A minibinder against a bacterial DUF1579 protein

The surface covered by this binder was a stretch of beta sheet, rich in aromatic residues and methionines and bordered by loops, on a bacterial DUF1579 domain-containing protein. The binder was a three-helix design of 63 residues. All structures and outcomes described here were computed, not measured.

Target sequence: METTQKQPESTPHSEPQREHQWLQKLVGEWSYETEVTMGADQPPEKSTGTETVRSLSGLWILAEGQGEMPGCGLATTLMTIGYDPQQQKYVGTWVGSMMTYLWRYEGELDAGETTLTLYSDGPAMTGDGKLAKYKDAIEFKNDNHRVMISHVLGDDGQWQHFMTANYRRKQ

Starting binder: SEEEEIFEKMIANLYSILDRKGLLDSPDNRPLEFIDKLKDIFKKTGKAKDVSPGLAFFIRFYY

Predicted starting complex, target first:
């Protein structure tokens, strides 16, 4: 027998670094409740769902969600997040069964390592194909509870909140 | 008025999105009911800015 060396995993790959390892906090089974802001002095629209998050080789996470969306029936979603060491940025995508637009993320983790903020350009609320800036912030309150808070940048230069989703680890 | 023109254009775009997806004729009225809520808020306030969060949600998840 030619070799006694330890066999690595079957695929050559980049070794996960601290930023990839942080993303693994998202892995697991989650239930969630969303609240959508409808406007001044209006009650929010609420919905619930579940999300299964898997690791891809310790480098990416794949978060597949299922639940009702305000204004529609059941929807399925897929969020991907990784980290690009060359750009020194978190990167990813977000898609859903009720849309054809590909949301592309670039983001950063705060110094306290509790909040990942994901920026994207997407269709402006005018609906005419112009782009606006969006951010989705994922904040861990503890290992079993995270909150996603979504804003769009208004024409006045102010971030406008429109959605909050609370994710709790299933057990 | 200018606010009414802005709002009507935004609403027309929401219906166009639903039309492209074949949802205007759906027995599920939930998308249309959501748009009706936005119309009701605008009717009360007269300001397109007051419906912006709901519009942002609809665009974010339906475009």
């Amino acid at each position: 027998m030619e070799t006694t060396q330890k066999q690595p995993e079957s695929t050559p790959h980049s070794e996960p670094q601290r930023e990839h390892q942080w993303l693994q906090k998202l892995v697991g089974e989650w239930s969630y409740e969303t609240e959508v802001t409808m406007g001044a002095d209006q009650p929010p629209e609420k919905s619930t769902g579940t999300e299964t998050v898997r690791s891809l080789s310790g480098l990416w996470i794949l978060a597949e969600g299922q639940g009702e969306m305000p204004g529609c029936g059941l929807a399925t979603t897929l969020m991907t997040i990784g980290y690009d060491p060359q750009q020194q940025k978190y990167v990813g995508t977000w898609v859903g069964s009720m849309m054809t637009y590909l949301w592309r993320y670039e983001g950063e983790l705060d110094a306290g390592e509790t909040t990942l903020t994901l920026y994207s350009d997407g269709p402006a609320m005018t609906g005419d194909g112009k782009l606006a800036k969006y951010k989705d912030a994922i904040e861990f309150k503890n290992d079993n509870h995270r909150v996603m808070i979504s804003h769009v940048l208004g024409d006045d230069g102010q971030w406008q909140h429109f959605m909050t989703a609370n994710y709790r680890r299933k057990q | 008025s200018e606010e009414e023109e802005i709002f009507e254009k935004m609403i027309a775009n929401l219906y166009s999105i639903l039309d492209r997806k074949g949802l205007l004729d759906s027995p599920d009225n939930r998308p249309l009911e959501f748009i009706d809520k936005l119309k009701d808020i605008f009717k009360k306030t007269g300001k397109a800015k007051d419906v912006s969060p709901g519009l942002a949600f609809f665009i974010r998840f339906y475009y």

Each step changed the parent, meaning the best design up to that point. The first was Y63R, at the binder's C terminus, where the tyrosine lay against target Y101 and P123 and made a backbone hydrogen bond to T100. With Y63R, predicted binding came out far weaker than the parent's. Arginine reached the same two side chains but lost the hydrogen bond, suggesting that a ring seated the chain end better.

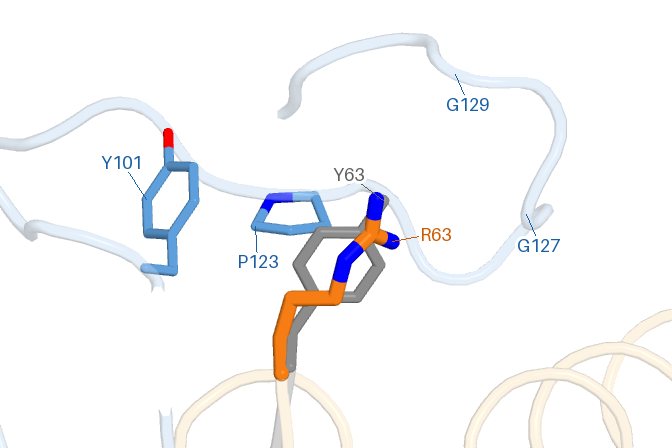
Y63R near target Y101 and P123, with the old side chain gray, the new one orange and target residues blue. These views use one predicted model apiece and draw its polar contacts as dashes; the description keeps to bonds found in a majority of the models.

Next came R60P, in the third helix. The arginine touched target W94, W103 and F162, hydrogen-bonded to W103 and Y105, and formed a salt bridge with D136. Carrying R60P, the binder was severely impaired in modelled binding. Proline met target M69, M98 and M99 instead; it gave up the charge pair and probably strained the helix too.

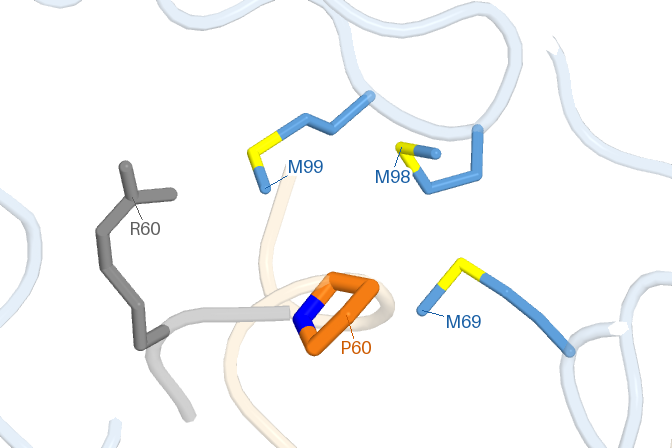
R60P beside target M69, M98 and M99, with the old binder laid onto the new pose.

M10Y replaced a first-helix methionine that rested on target T126. Owing to this change, the predicted interaction was reinforced, and M10Y was kept. The tyrosine covered both M125 and T126, while binder N13 gained a hydrogen bond to the M125 backbone. The broader side chain probably fitted this target loop more snugly.

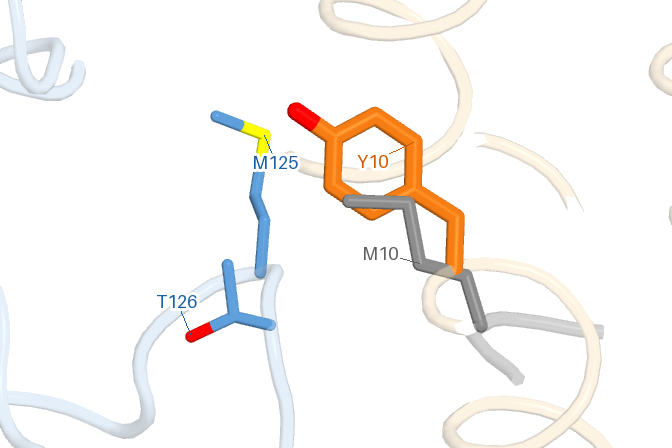
M10Y beside target M125 and T126.

In K43E+L55V+R60K, binder K43 had no stable partner, L55 touched target M125, and R60 sat among the aromatics by target D136. Given these changes, the binder was expected to bind better, and all three were carried forward. V55 still met M125, and K60 kept the salt bridge and most aromatic contacts, though not those with Y105 and Y134. Binder L38 also reached target M38, and binder S52 hydrogen-bonded to target Q160. No single change could be credited.

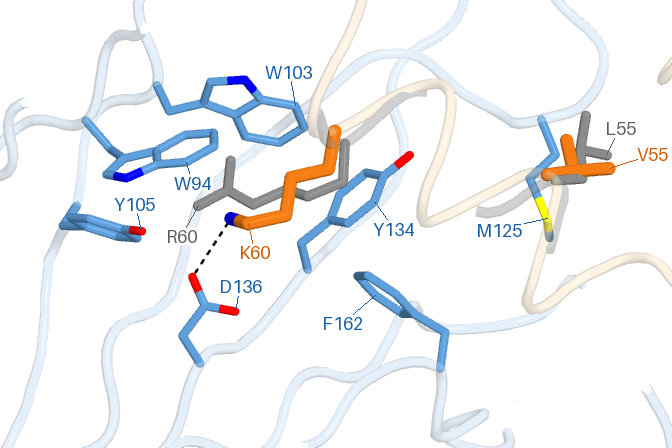
R60K and L55V with target W94, W103, M125, D136 and F162.

F34G+I41V+D50K changed binder F34, which lay on target M38, P70 and G71; I41, on target M38 and Q42; and D50, which grazed the same M38 loop. With these swapped in, the design ended up a far weaker binder in the prediction. It could not be placed reliably on the target. Losing a large ring for a helix-weakening glycine was a plausible cause, though not an isolated one.

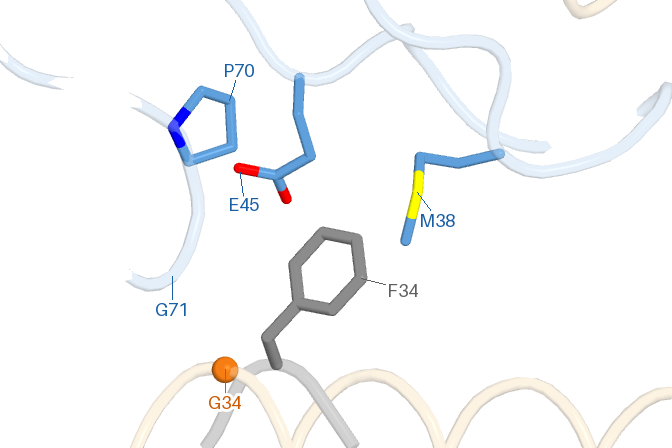
F34G near target M38, P70 and G71, with the variant laid onto the earlier design's pose.

P53G removed a proline early in the third helix that touched target T37 and F162. Against the parent, it likely tied on binding and was not kept. Glycine only brushed that surface, but new backbone hydrogen bonds, from binder D50 and G54 to target G39 and T37, may have compensated.

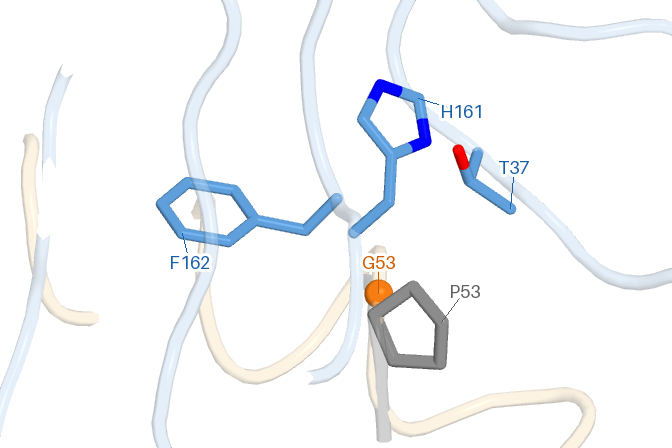
P53G beside target T37, H161 and F162.

In I6L+P31L+I59V, binder I6 made no lasting contact, P31 grazed target G71, and I59 lay on target P123 and M125. With these changes, predicted binding came out stronger, and this became the parent. L6 skimmed target T126, L31 settled on P70, and V59 kept only P123. Binder L23 and D28 now engaged target G71, although binder R30 and F34 lost contacts nearby. A better fit to that loop may explain the gain.

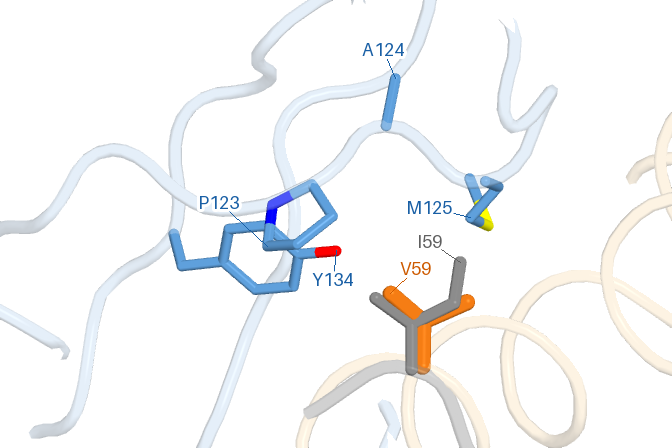
I59V with target P123, A124, M125 and Y134.

K21M+P53H+A56Y replaced a lysine hydrogen-bonded to the backbone of target M98, a proline on target T37, Q160 and F162, and an alanine against target M125, V152 and F162. Carrying them, the binder was greatly impaired in computed binding. M21 touched M98 without the hydrogen bond, H53 lost Q160, and Y56 reached target Y134. Binder L23 and D28 lost their original contacts with target G71, so added bulk may have shifted the binder.

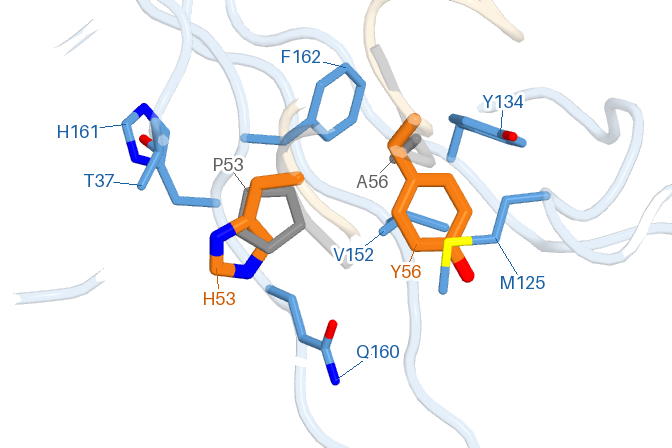
P53H and A56Y with target T37, M125, Y134, V152 and F162.

L6P+L23M+V59K altered residues that respectively skimmed target T126, touched G71 and rested on P123. Through these changes, the predicted interaction was badly undermined. No dependable pose emerged, so contacts could not explain it, though a helical proline and a charge at a nonpolar contact were both suspects.

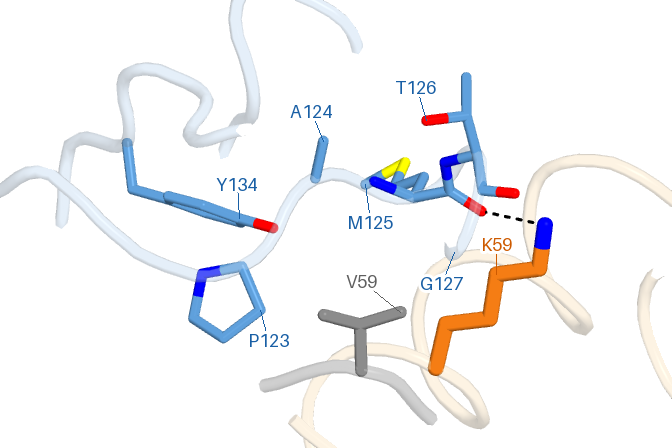
V59K near target P123, M125 and Y134.

Y10T+K21F+K60T changed the tyrosine on target M125 and T126, the lysine bonded to target M98, and the lysine paired with target D136. Given this set, the binder was expected to bind far worse. Its placement was again uncertain, perhaps because three separate attachment points were altered at once.

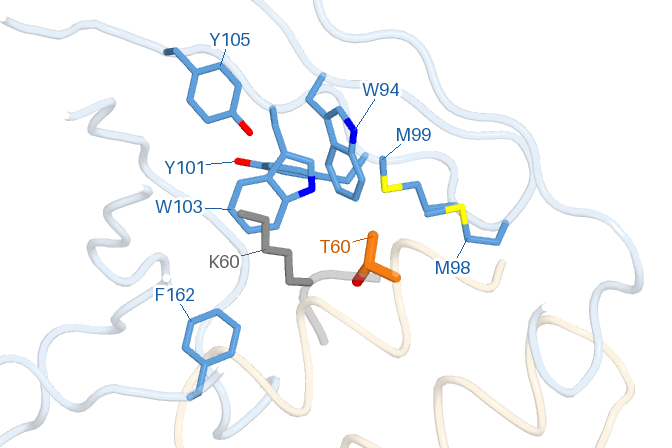
K60T near target W94, W103 and F162, with the variant laid onto the earlier design's pose.

In N13T+G54M+A56Y, binder N13 hydrogen-bonded to the backbone of target A124 and M125, G54 lightly touched target V36, T37 and M38, and A56 faced target M125, V152 and F162. With these swapped in, the design ended up a much weaker predicted binder. T13 bonded to target M125 and G127, and M54 spread across V36, M38, E45 and P70. Yet binder L23 and D28 again lost their hold on target G71, hinting that larger third-helix side chains disturbed the seating.

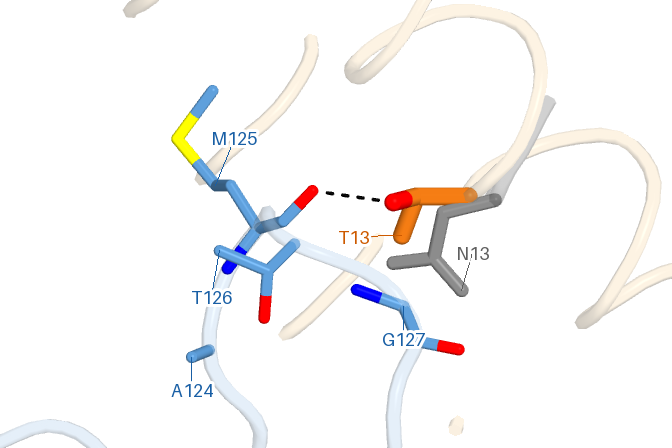
N13T beside target A124, M125, T126 and G127.

P53L exchanged the proline lying on target T37, Q160 and F162. Against the parent, it likely lost on binding. Leucine touched the same residues, while binder L38 slipped off target M38. Since glycine had been tolerated in an earlier parent, bulk seemed a likelier problem than lost rigidity.

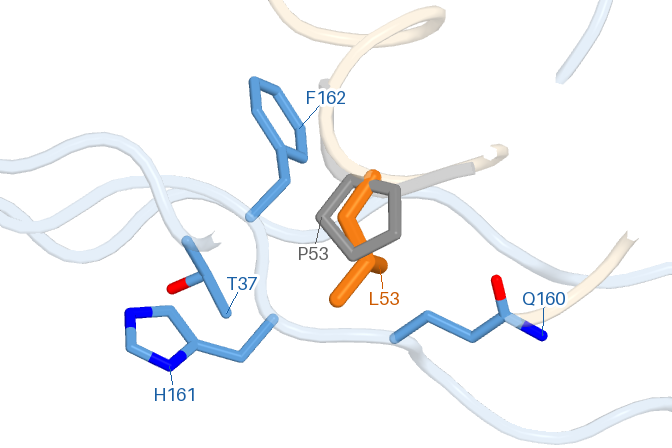
P53L with target T37, Q160 and F162.

K49N changed a third-helix lysine that made a backbone hydrogen bond to target Q160. With K49N, computed binding came out about equal, and the parent stayed. Asparagine only grazed Q160, so that bond probably contributed little.

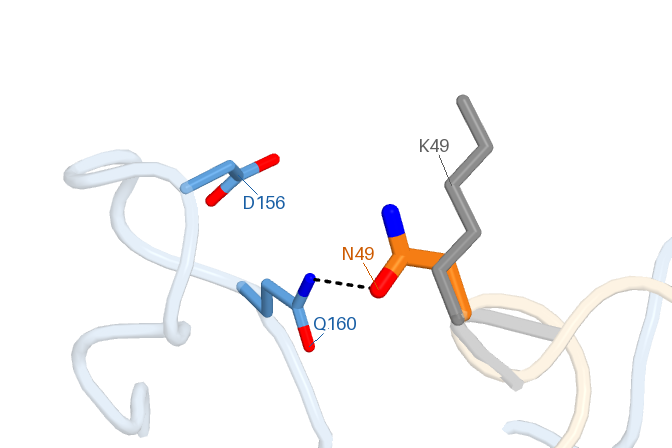
K49N near target D156 and Q160.

K49E reversed the charge at the same position beside target Q160. Carrying it, the binder was essentially unchanged in predicted binding, and the change was not kept. Glutamate retained the backbone bond, and charge seemed to matter little here.

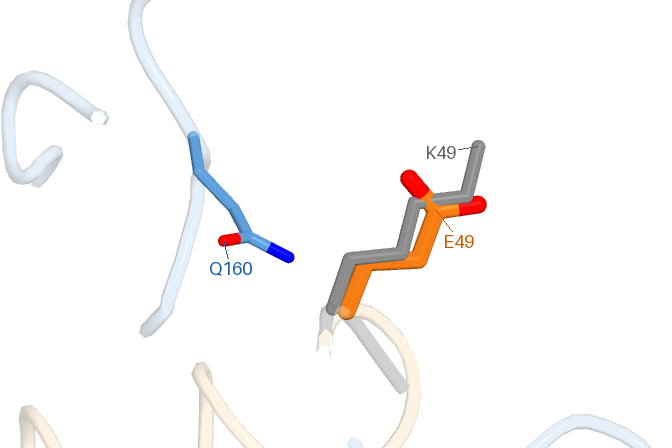
K49E beside target Q160.

L23P replaced the leucine in the binder's first loop that touched target G71. Because of it, the modelled interaction was severely undermined. Proline made no stable contact, and binder D28 lost its hydrogen bond to G71. Binder R30 and L31 met G71 instead, suggesting that the connecting loop had been forced into a poorer arrangement.

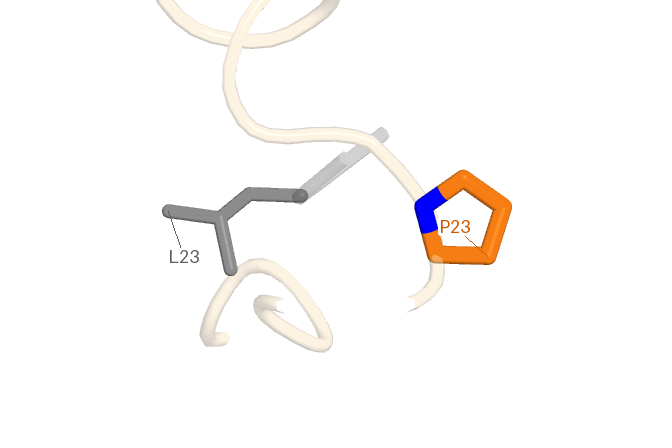
L23P, with the old binder laid onto the new pose.

In L31A+I41V+S52P, binder L31 rested on target P70, I41 on target M38, and S52 touched target M125 while hydrogen-bonding to Q160. Given these changes, the binder was expected to bind worse. A31 barely reached P70, V41 moved to target G39 and Q42, and P52 lost the hydrogen bond. Any of these could have contributed.

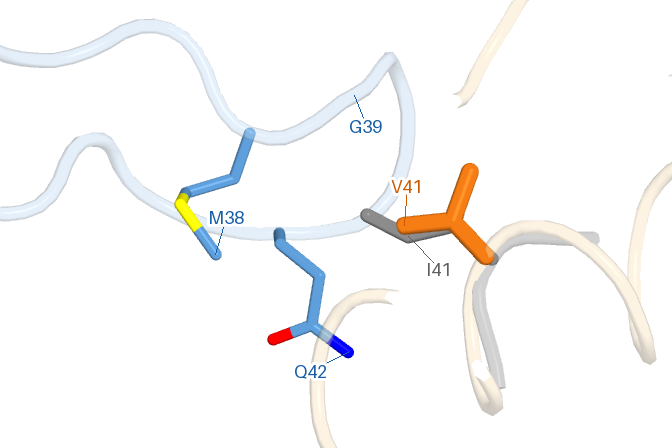
I41V with target M38, G39 and Q42.

A56Y alone changed the alanine against target M125, V152 and F162. With it swapped in, the design ended up a far weaker binder by prediction. Tyrosine added target Y134, but binder L23 and D28 lost their grip on G71, as in both combinations containing it. The ring probably wedged the binder out of position, and could have accounted for those earlier losses.

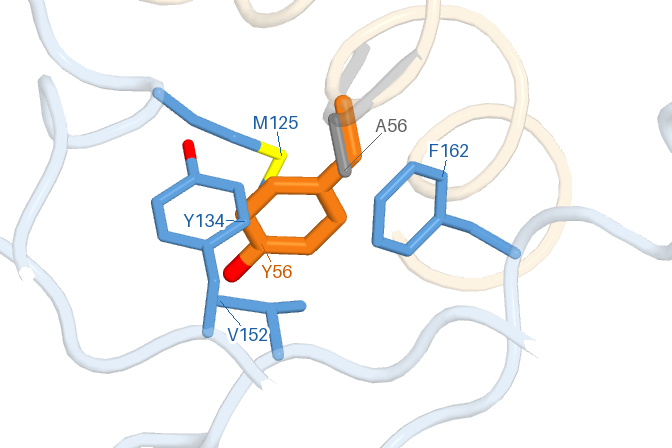
A56Y with target M125, Y134, V152 and F162.

The best design carried I6L+M10Y+P31L+K43E+L55V+I59V+R60K. It had a confidently modelled interface and was predicted to bind far better than the start.

Final binder: SEEEELFEKYIANLYSILDRKGLLDSPDNRLLEFIDKLKDIFEKTGKAKDVSPGVAFFVKFYY

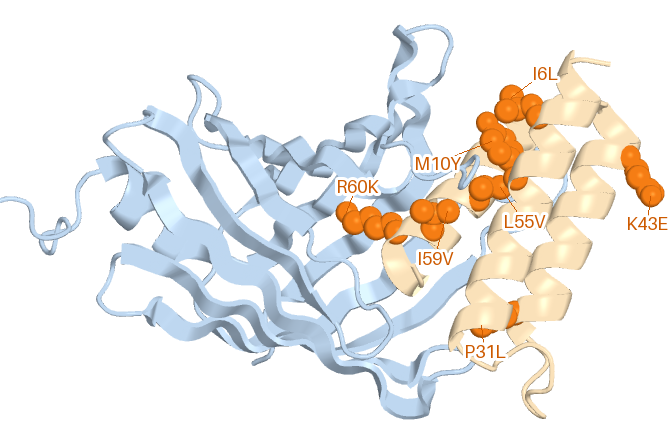
The final complex, with the target pale blue, the binder pale orange and side chains that differ from the start as orange spheres.

For this target, the predictions favored a third helix lying close against the sheet: a small residue at binder position 56, lysine or arginine at 60 reaching among the aromatics to target D136, and tyrosine at 63 on target Y101 and P123. Binder F57, F61 and Y62 covered more nonpolar surface but were never varied. At the edges, the models preferred tyrosine at binder position 10 against target M125 and T126, and leucine at 23 beside target G71. Support for binder L31, F34 and the hydrogen-bonding N13 and K21 came only from combined changes. Position 49 was permissive, and 53 accepted proline or glycine. The predictions argued against bulk at 53 or 56, proline at 23 or 60, and arginine at 63, and against gaining a local contact at the cost of the binder's hold on the surrounding loops.